The binder covered a patch of β-strands and adjoining loops on an Immunity 53 family protein from Terriglobia. On this surface, valine and methionine side chains lay among arginines and acidic residues, with a histidine in one of the loops. The binder was a miniprotein of 83 residues.

Target sequence: MPPIEFLQSWYLAQCDGEWEHALGVTIETLDNPGWMVTIDLAGTPLEDHPMPPVRRELSPNDWLVCGVDHNRFRGQGDGQKLGEIIDIFQKWAAAKPGSRRSPR

Starting binder sequence: NPEEGLTLAELARYLKERAEKGELVFFSISEVKRHSRGYSNEERADFLRSLLGIKPDNFEFDYGKGKRLLAEFEEKARRDRQQ

Predicted starting complex, target first:
């Protein structure tokens, strides 16, 4: 599944009339340039699920860092890394048994 | 969440201590704006100066946007002091 389609489906699966009003997904640009992605995990099947940090710094134009902190997935990367950041989330989410919550 | 309920000074100290212990710490410009809502412009500027002083090794923060937002809060604080 393409990363953006996975994120859309995952987000919708978390929406229960309450989660999406207090929590959600944030994507913002960095001055580097680059991207930061934040995905709230509290109240989802991924709550308290650890992720080993992913860190690669090959050049000023080829870098990313991803991790989970205080029940938030966080990813930063250069301007070409948005898709890969989301792909890292997708692969991590798929590795956990019961990675989707049932809709209400 | 240990970040919630802290004053700005406590939050800055907490983030710095985690980064100094070698933990991977993320903090965003959006979170600066959210956590500093309701504080004076002087306090918001102090907070940003503290964050910008954290060494970048383990602290993932947008230093460029942080510097520009600091300048904005400093100008607003100056205006607050004027008649």
């Amino acid at each position: 599944m393409p990363p953006i389609e996975f994120l859309q489906s995952w987000y919708l699966a978390q929406c229960d009339g309450e989660w999406e009003h207090a929590l959600g997904v944030t994507i913002e640009t960095l001055d580097n340039p680059g991207w930061m992605v934040t995905i709230d995990l509290a109240g989802t099947p991924l709550e308290d699920h650890p992720m080993p940090p992913v860190r690669r710094e090959l050049s000023p134009n080829d870098w990313l860092v991803c991790g989970v902190d205080h029940n938030r997935f966080r990813g930063q990367g250069d301007g070409q890394k948005l898709g890969e950041i989301i792909d890292i989330f997708q692969k991590w989410a798929a590795a956990k048994p019961g990675s989707r919550r049932s809709p209400r | 969440n240990p970040e919630e309920g802290l004053t700005l000074a406590e939050l800055a100290r907490y983030l710095k201590e985690r980064a100094e212990k070698g933990e991977l710490v993320f903090f965003s410009i959006s979170e600066v704006k959210r956590h500093s809502r309701g504080y004076s412009n002087e306090e918001r500027a102090d907070f940003l100066r503290s964050l910008l002083g954290i060494k970048p090794d383990n602290f993932e923060f947008d230093y460029g946007k942080g510097k520009r937002l600091l300048a904005e809060f400093e100008e607003k604080a100056r205006r607050d002091r004027q008649q």

The structures and outcomes described here are predictions from a structural model, plausible but not verified by experiment. Each mutant was made from the current lead, meaning the best design up to that point, and was compared with it.

The L24Y mutant was predicted to bind much more weakly than the starting design. The binder's Leu24 sat in a loop and rested against Val65 on a target strand. With tyrosine there, the model could not place the binder reliably, so no new contacts could be read. A long, rigid ring with a polar tip may have been a poor substitute for leucine in this nonpolar contact.

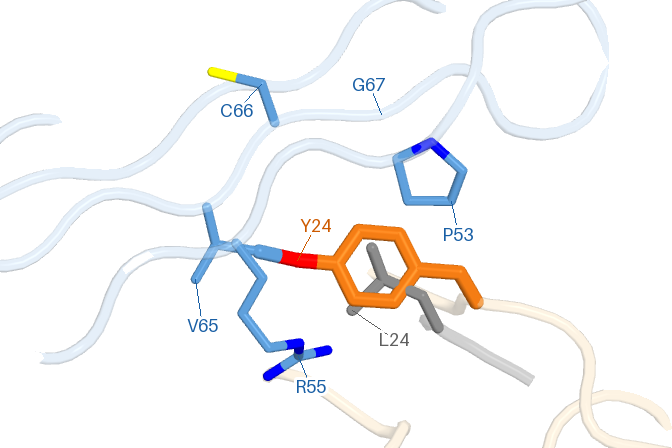
L24Y near the target's Pro53, Arg55 and Val65, with the old side chain in gray, the new one in orange and target residues in blue. Only one of the repeated predictions is pictured each time, with dashes for its possible hydrogen bonds; a bond that most other predictions lack is treated as absent in the text.

D62T weakened predicted binding. The binder's Asp62, also in a loop, lay against the target's Leu30 and Asp31 and made a hydrogen bond to the backbone of Asp31. Removing its charge might have been expected to relieve repulsion between the two aspartates, but the mutant had no dependable binding position. The backbone hydrogen bond was perhaps worth more than the repulsion cost.

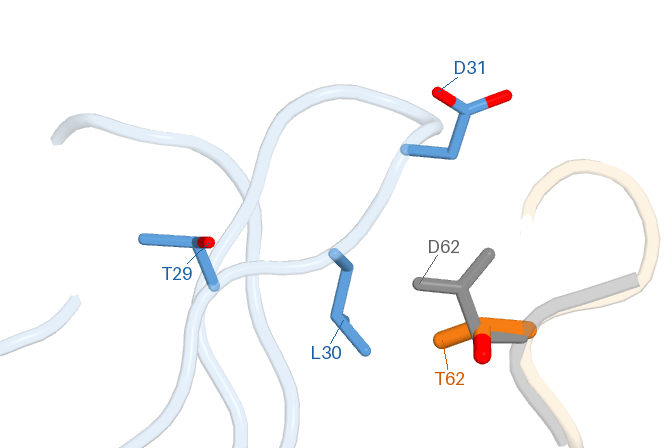
D62T laid onto the lead's pose, beside the target's Thr29, Leu30 and Asp31.

With F26L, the binder was expected to bind far more weakly. Its loop residue Phe26 lay against the target's Val65, Cys66, Arg74 and Gln76, and its backbone made a hydrogen bond to Arg74. The model was unsure where the leucine mutant sat. Leucine is hydrophobic too, but it probably could not replace a broad, flat ring spanning several strand residues.

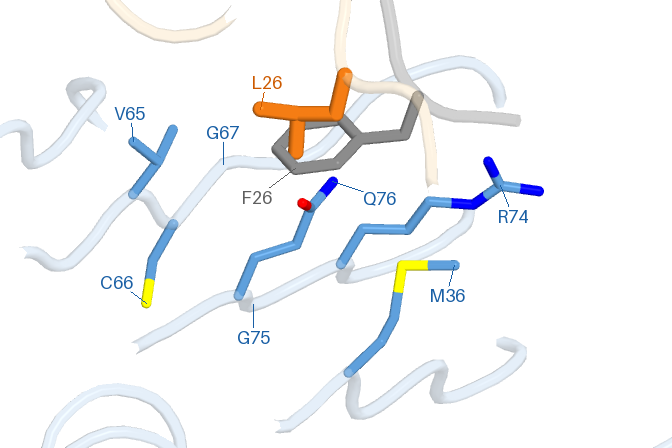
F26L among the target's Met36, Val65, Cys66, Arg74 and Gln76.

The double mutant R18E/G64Y was also predicted to bind much more weakly. Arg18, on the binder's first helix, had formed a salt bridge with the target's Asp69 and had both touched and hydrogen-bonded to His70. The binder's Gly64, in the fourth helix, only grazed the target's Asp31. No reliable complex emerged. Glutamate would face Asp69 with a like charge, and tyrosine might crowd Asp31, but the two effects could not be separated.

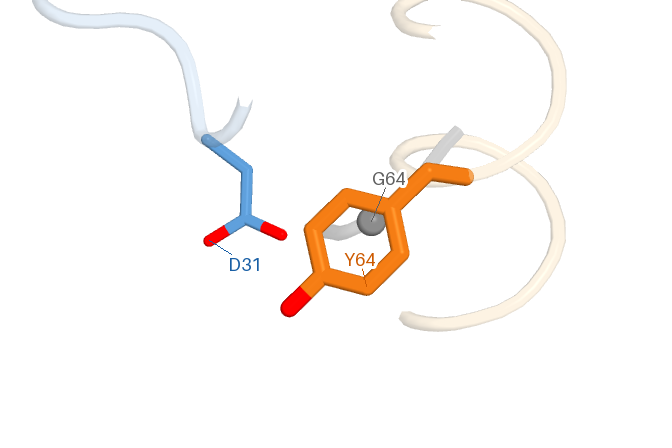
The G64Y edit laid onto the lead's pose, next to the target's Asp31.

F26Y/G64A brought a large loss in predicted binding. One edit added a hydroxyl to the binder's ring beside the target's Val65 and Arg74, and the other added a methyl group where the binder skimmed the target's Asp31. Both additions were small, yet the binder's placement became uncertain. This mutant alone did not show which was responsible.

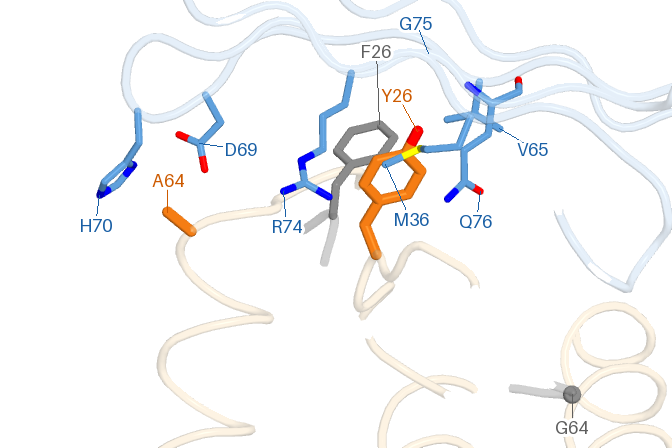
F26Y/G64A, shown with target residues including Met36, Val65, Arg74 and Gln76.

The D62E mutant was modelled as binding more weakly. It kept the negative charge beside the target's Leu30 and Asp31 but moved it one carbon farther out, and no trustworthy pose resulted. Since threonine had also fared poorly, the hydrogen bond to the target's backbone may have needed both the carboxylate and the short reach of aspartate.

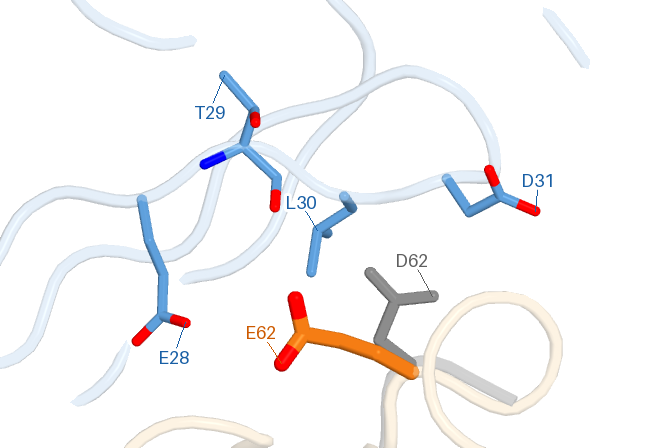
D62E laid onto the lead's pose, beside the target's Glu28, Thr29, Leu30 and Asp31.

Predicted binding became far weaker with E31L. From the binder's second helix, Glu31 had made salt bridges with both Arg72 and Arg74 of the target. The mutant could not be positioned with confidence. Leucine can form neither bridge, and it would likely have left two neighboring positive charges facing a nonpolar group.

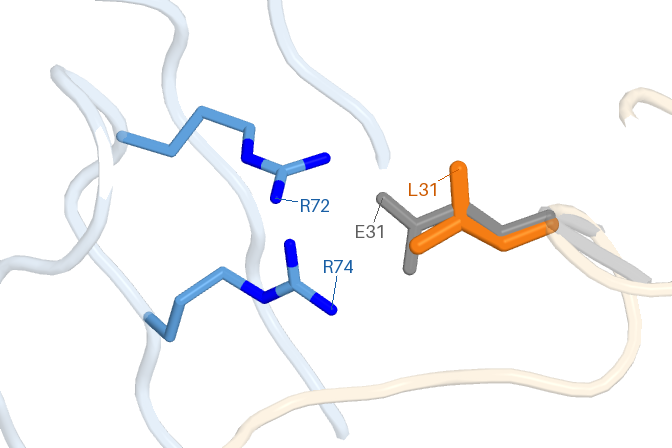
E31L laid onto the lead's pose, facing the target's Arg72 and Arg74.

Y14N/R18Y was predicted to bind a great deal more weakly. Both edits fell on the binder's first helix, where Tyr14 and Arg18 each made a hydrogen bond to the target's His70, and Arg18 also paired with Asp69. The model found no convincing arrangement for the mutant. Asparagine may have been too short to reach the histidine, and tyrosine had no charge to offer the aspartate, so either edit could have contributed.

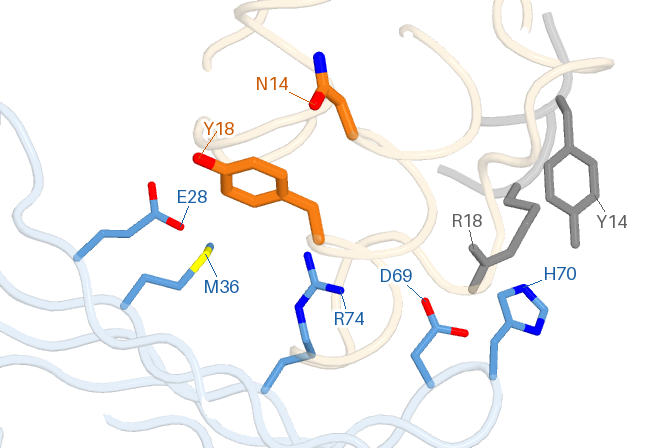
Y14N/R18Y laid onto the lead's pose, with target residues including Asp69 and His70.

L24V made predicted binding much weaker. The edit kept a nonpolar binder side chain opposite the target's Val65, but the complex was no longer well defined. Valine is shorter than leucine and branches next to the backbone, so it may have fallen short of the target or altered the shape of the loop.

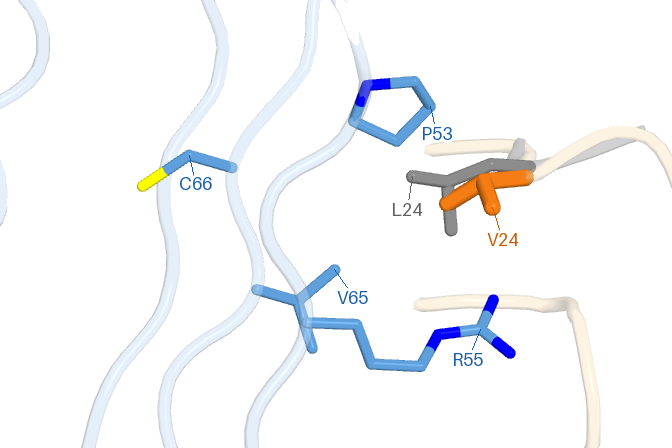
L24V near the target's Pro53, Arg55, Val65 and Cys66.

The L24K mutant was likewise expected to bind far more weakly, and it too lacked a reliable pose. Lysine would have brought a positive charge toward the target's Val65 and the nearby Arg55. Taken together, the larger, smaller and charged replacements suggested that this binder position depended on leucine's particular size and shape as well as its nonpolar character.

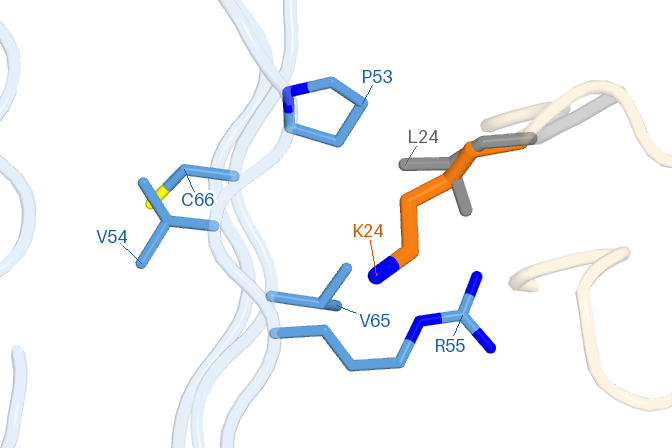
L24K laid onto the lead's pose, near the target's Pro53, Arg55 and Val65.

E23D/G53A was predicted to bind more tightly and became the current lead. Binder position 23 lay in a loop and position 53 in the third helix, and neither touched the target consistently before or after. Elsewhere, the binder's Glu60 came close to the like-charged Glu57 of the target, so the contacts did not explain the gain. Alanine generally stabilizes a helix better than glycine, but neither edit was tested alone. Both were carried forward.

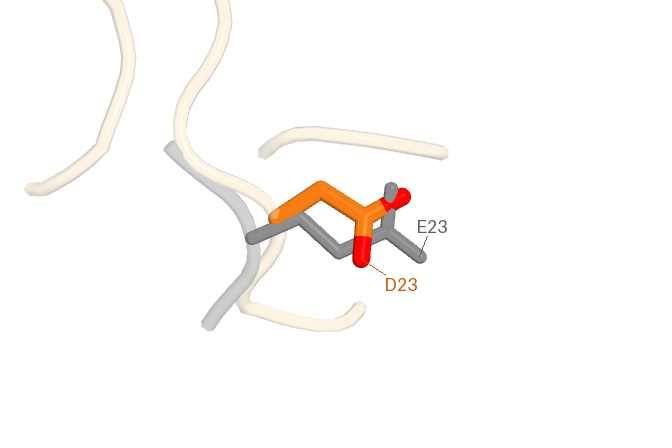
The E23D edit, with no target residue close enough to be drawn.

Against this new lead, R18V was predicted to bind much more weakly. Valine could not reproduce the binder arginine's salt bridge with the target's Asp69 or its hydrogen bond to His70, and the binding position became unclear. This single edit showed that losing Arg18 was enough for a large penalty. All the replacements there had lacked a positive charge, which pointed to the salt bridge as a likely reason.

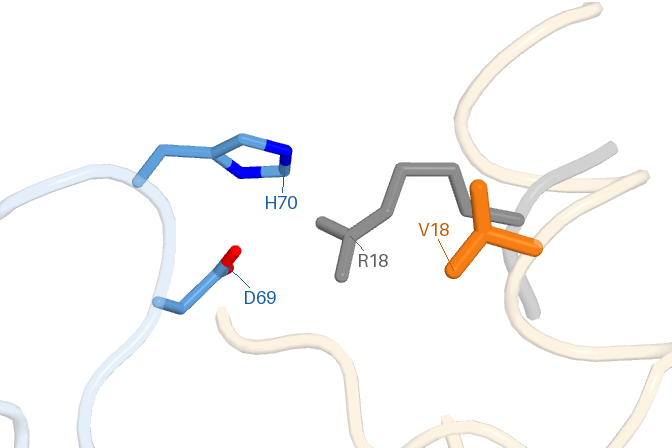
R18V opposite the target's Asp69 and His70.

For F26I/E31D, the prediction was far weaker binding. In the current lead, the binder's Phe26 touched the target's Met36 along with its earlier partners, while Glu31 still bridged Arg72 and Arg74. The mutant gave no dependable structure of the complex. Isoleucine lacked the flat ring, and aspartate may have been too short to serve both arginines, though the cost could not be divided between them.

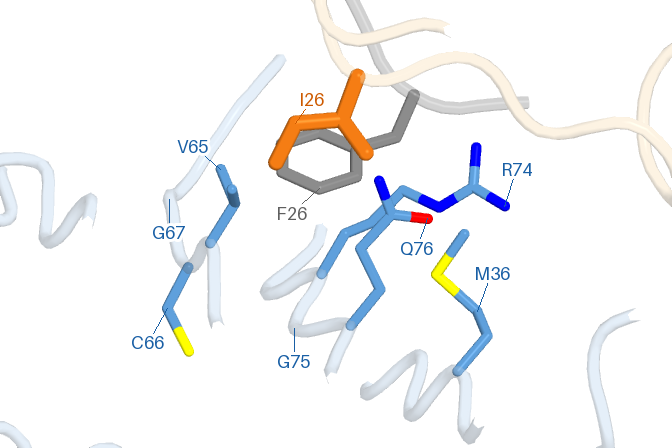
The F26I edit among the target's Met36, Val65, Cys66, Arg74 and Gln76.

S28T tightened predicted binding, and this mutant took over as the current lead. The binder's loop residue Ser28 had made a hydrogen bond to the target's Glu28 and touched Met36. Threonine kept both interactions and also nestled against that glutamate. Its extra methyl group probably filled a little space on the strand surface while its hydroxyl continued to serve as the hydrogen-bond donor.

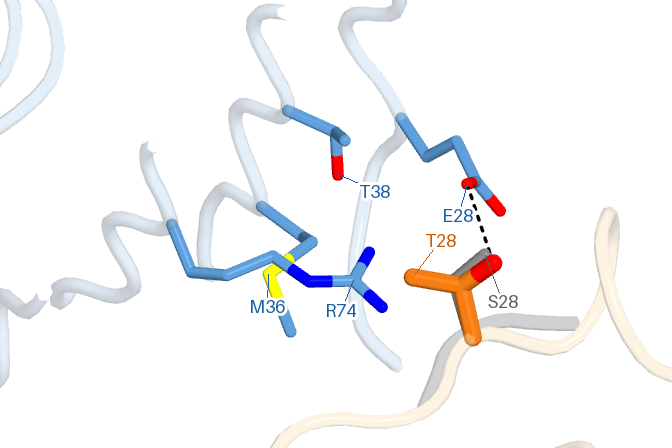
S28T beside the target's Glu28, Met36, Thr38 and Arg74.

F26Y, now made on its own, was predicted to bind much more weakly. The binder's phenylalanine had been in contact with the target's Met36, Val65, Cys66, Arg74 and Gln76, whereas the tyrosine mutant could not be placed with any certainty. The hydroxyl alone was therefore enough for a large loss in this lead. Together with the leucine result, this suggested a site that needed a flat ring and had no room or partner for a polar tip.

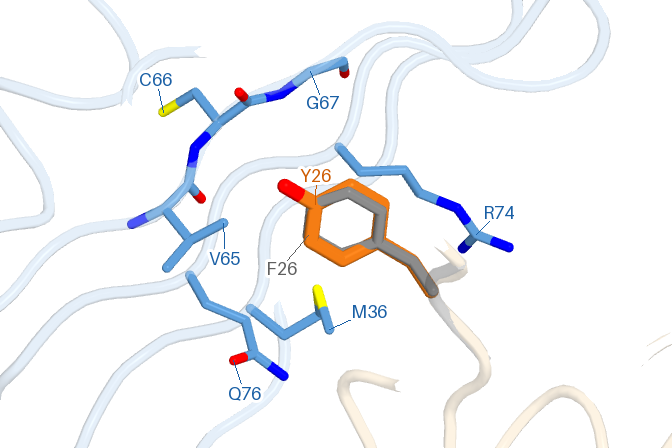
F26Y laid onto the lead's pose, among the target's Met36, Val65, Arg74 and Gln76.

With T28E, modelled binding was far weaker. The edit removed the binder hydroxyl that had bonded to the target's Glu28, along with the compact shape that had fitted against Met36. No settled pose was found. A longer, negatively charged side chain would probably repel the target's glutamate, to which serine and threonine could both donate a hydrogen bond.

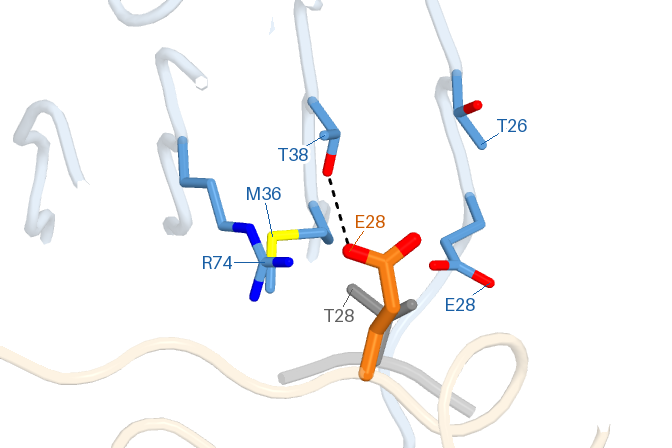
T28E near the target's Glu28, Met36, Thr38 and Arg74.

The E3H mutant was predicted to bind more weakly. Glu3, in the binder's N-terminal loop, had formed a salt bridge with the target's Arg72 while lying near the like-charged Asp69. Histidine made no lasting contact with the target. Two other hydrogen bonds also disappeared, from the binder's Arg18 to His70 and from its Phe26 backbone to Arg74. The salt bridge thus seemed to outweigh the repulsion, and it may have helped hold neighboring contacts in place.

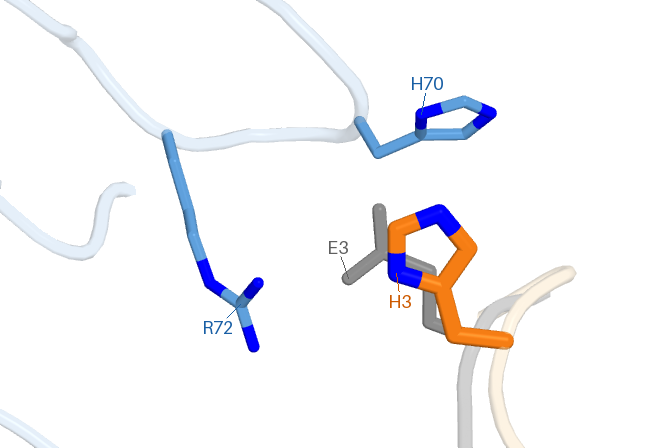
E3H near the target's His70 and Arg72.

E60F was predicted to bind more tightly and was kept. In the current lead, the binder's loop residue Glu60 had made a salt bridge with the target's Arg55 and touched Val65. Phenylalanine gave up the bridge and lay against Arg55, Val65 and Gln76. The binder's Asp57 gained a backbone hydrogen bond to Arg55, while its Leu24 lost contact with Val65 and its Phe26 with Cys66. Covering the valine and the flat groups of arginine and glutamine with a ring apparently more than repaid those losses.

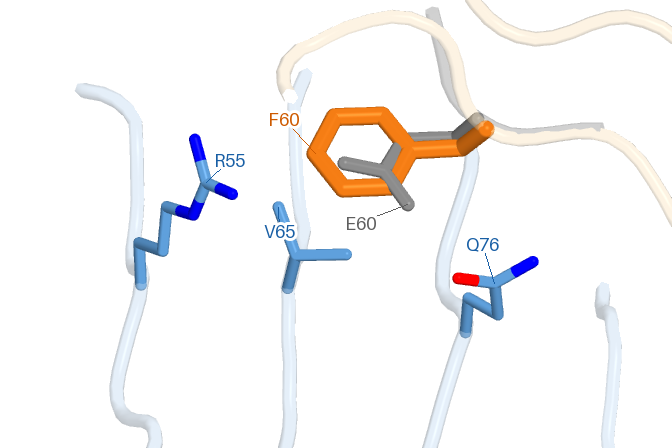
E60F beside the target's Arg55, Val65 and Gln76.

The best design overall carried E23D/S28T/G53A/E60F. It was predicted to bind much more tightly than the starting design, and its interface was modelled with confidence.

Final binder sequence: NPEEGLTLAELARYLKERAEKGDLVFFTISEVKRHSRGYSNEERADFLRSLLAIKPDNFFFDYGKGKRLLAEFEEKARRDRQQ

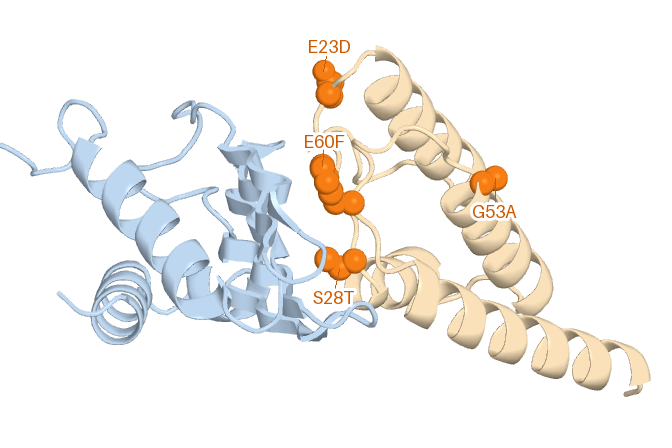
The final complex, with the target in pale blue, the binder in pale orange and the side chains that differ from the start as orange spheres.

The predictions favored a binder that covered the target's strands with nonpolar side chains of the right shape. That meant phenylalanine at binder position 26 against Met36, Val65 and Arg74, and another at 60 against Arg55, Val65 and Gln76. Leucine was preferred at 24, where it ended up beside the target's Pro53. At 28, a small hydroxyl side chain suited the target's Glu28 and Met36, with threonine ahead of serine.

Around these contacts, the predictions favored glutamates at binder positions 3 and 31 for the target's Arg72 and Arg74, arginine at 18 for Asp69, and aspartate at 62 for the backbone of Asp31. The binder's Pro2 and Tyr14 also met the target's His70, and its Lys65 and Arg68 met Thr29 and Asp31, though none of these was tested alone. The changes to avoid were tyrosine or an aliphatic side chain at 26, tyrosine, valine or lysine at 24, glutamate at 28, threonine or glutamate at 62, and loss of the charge at 3, 18 or 31.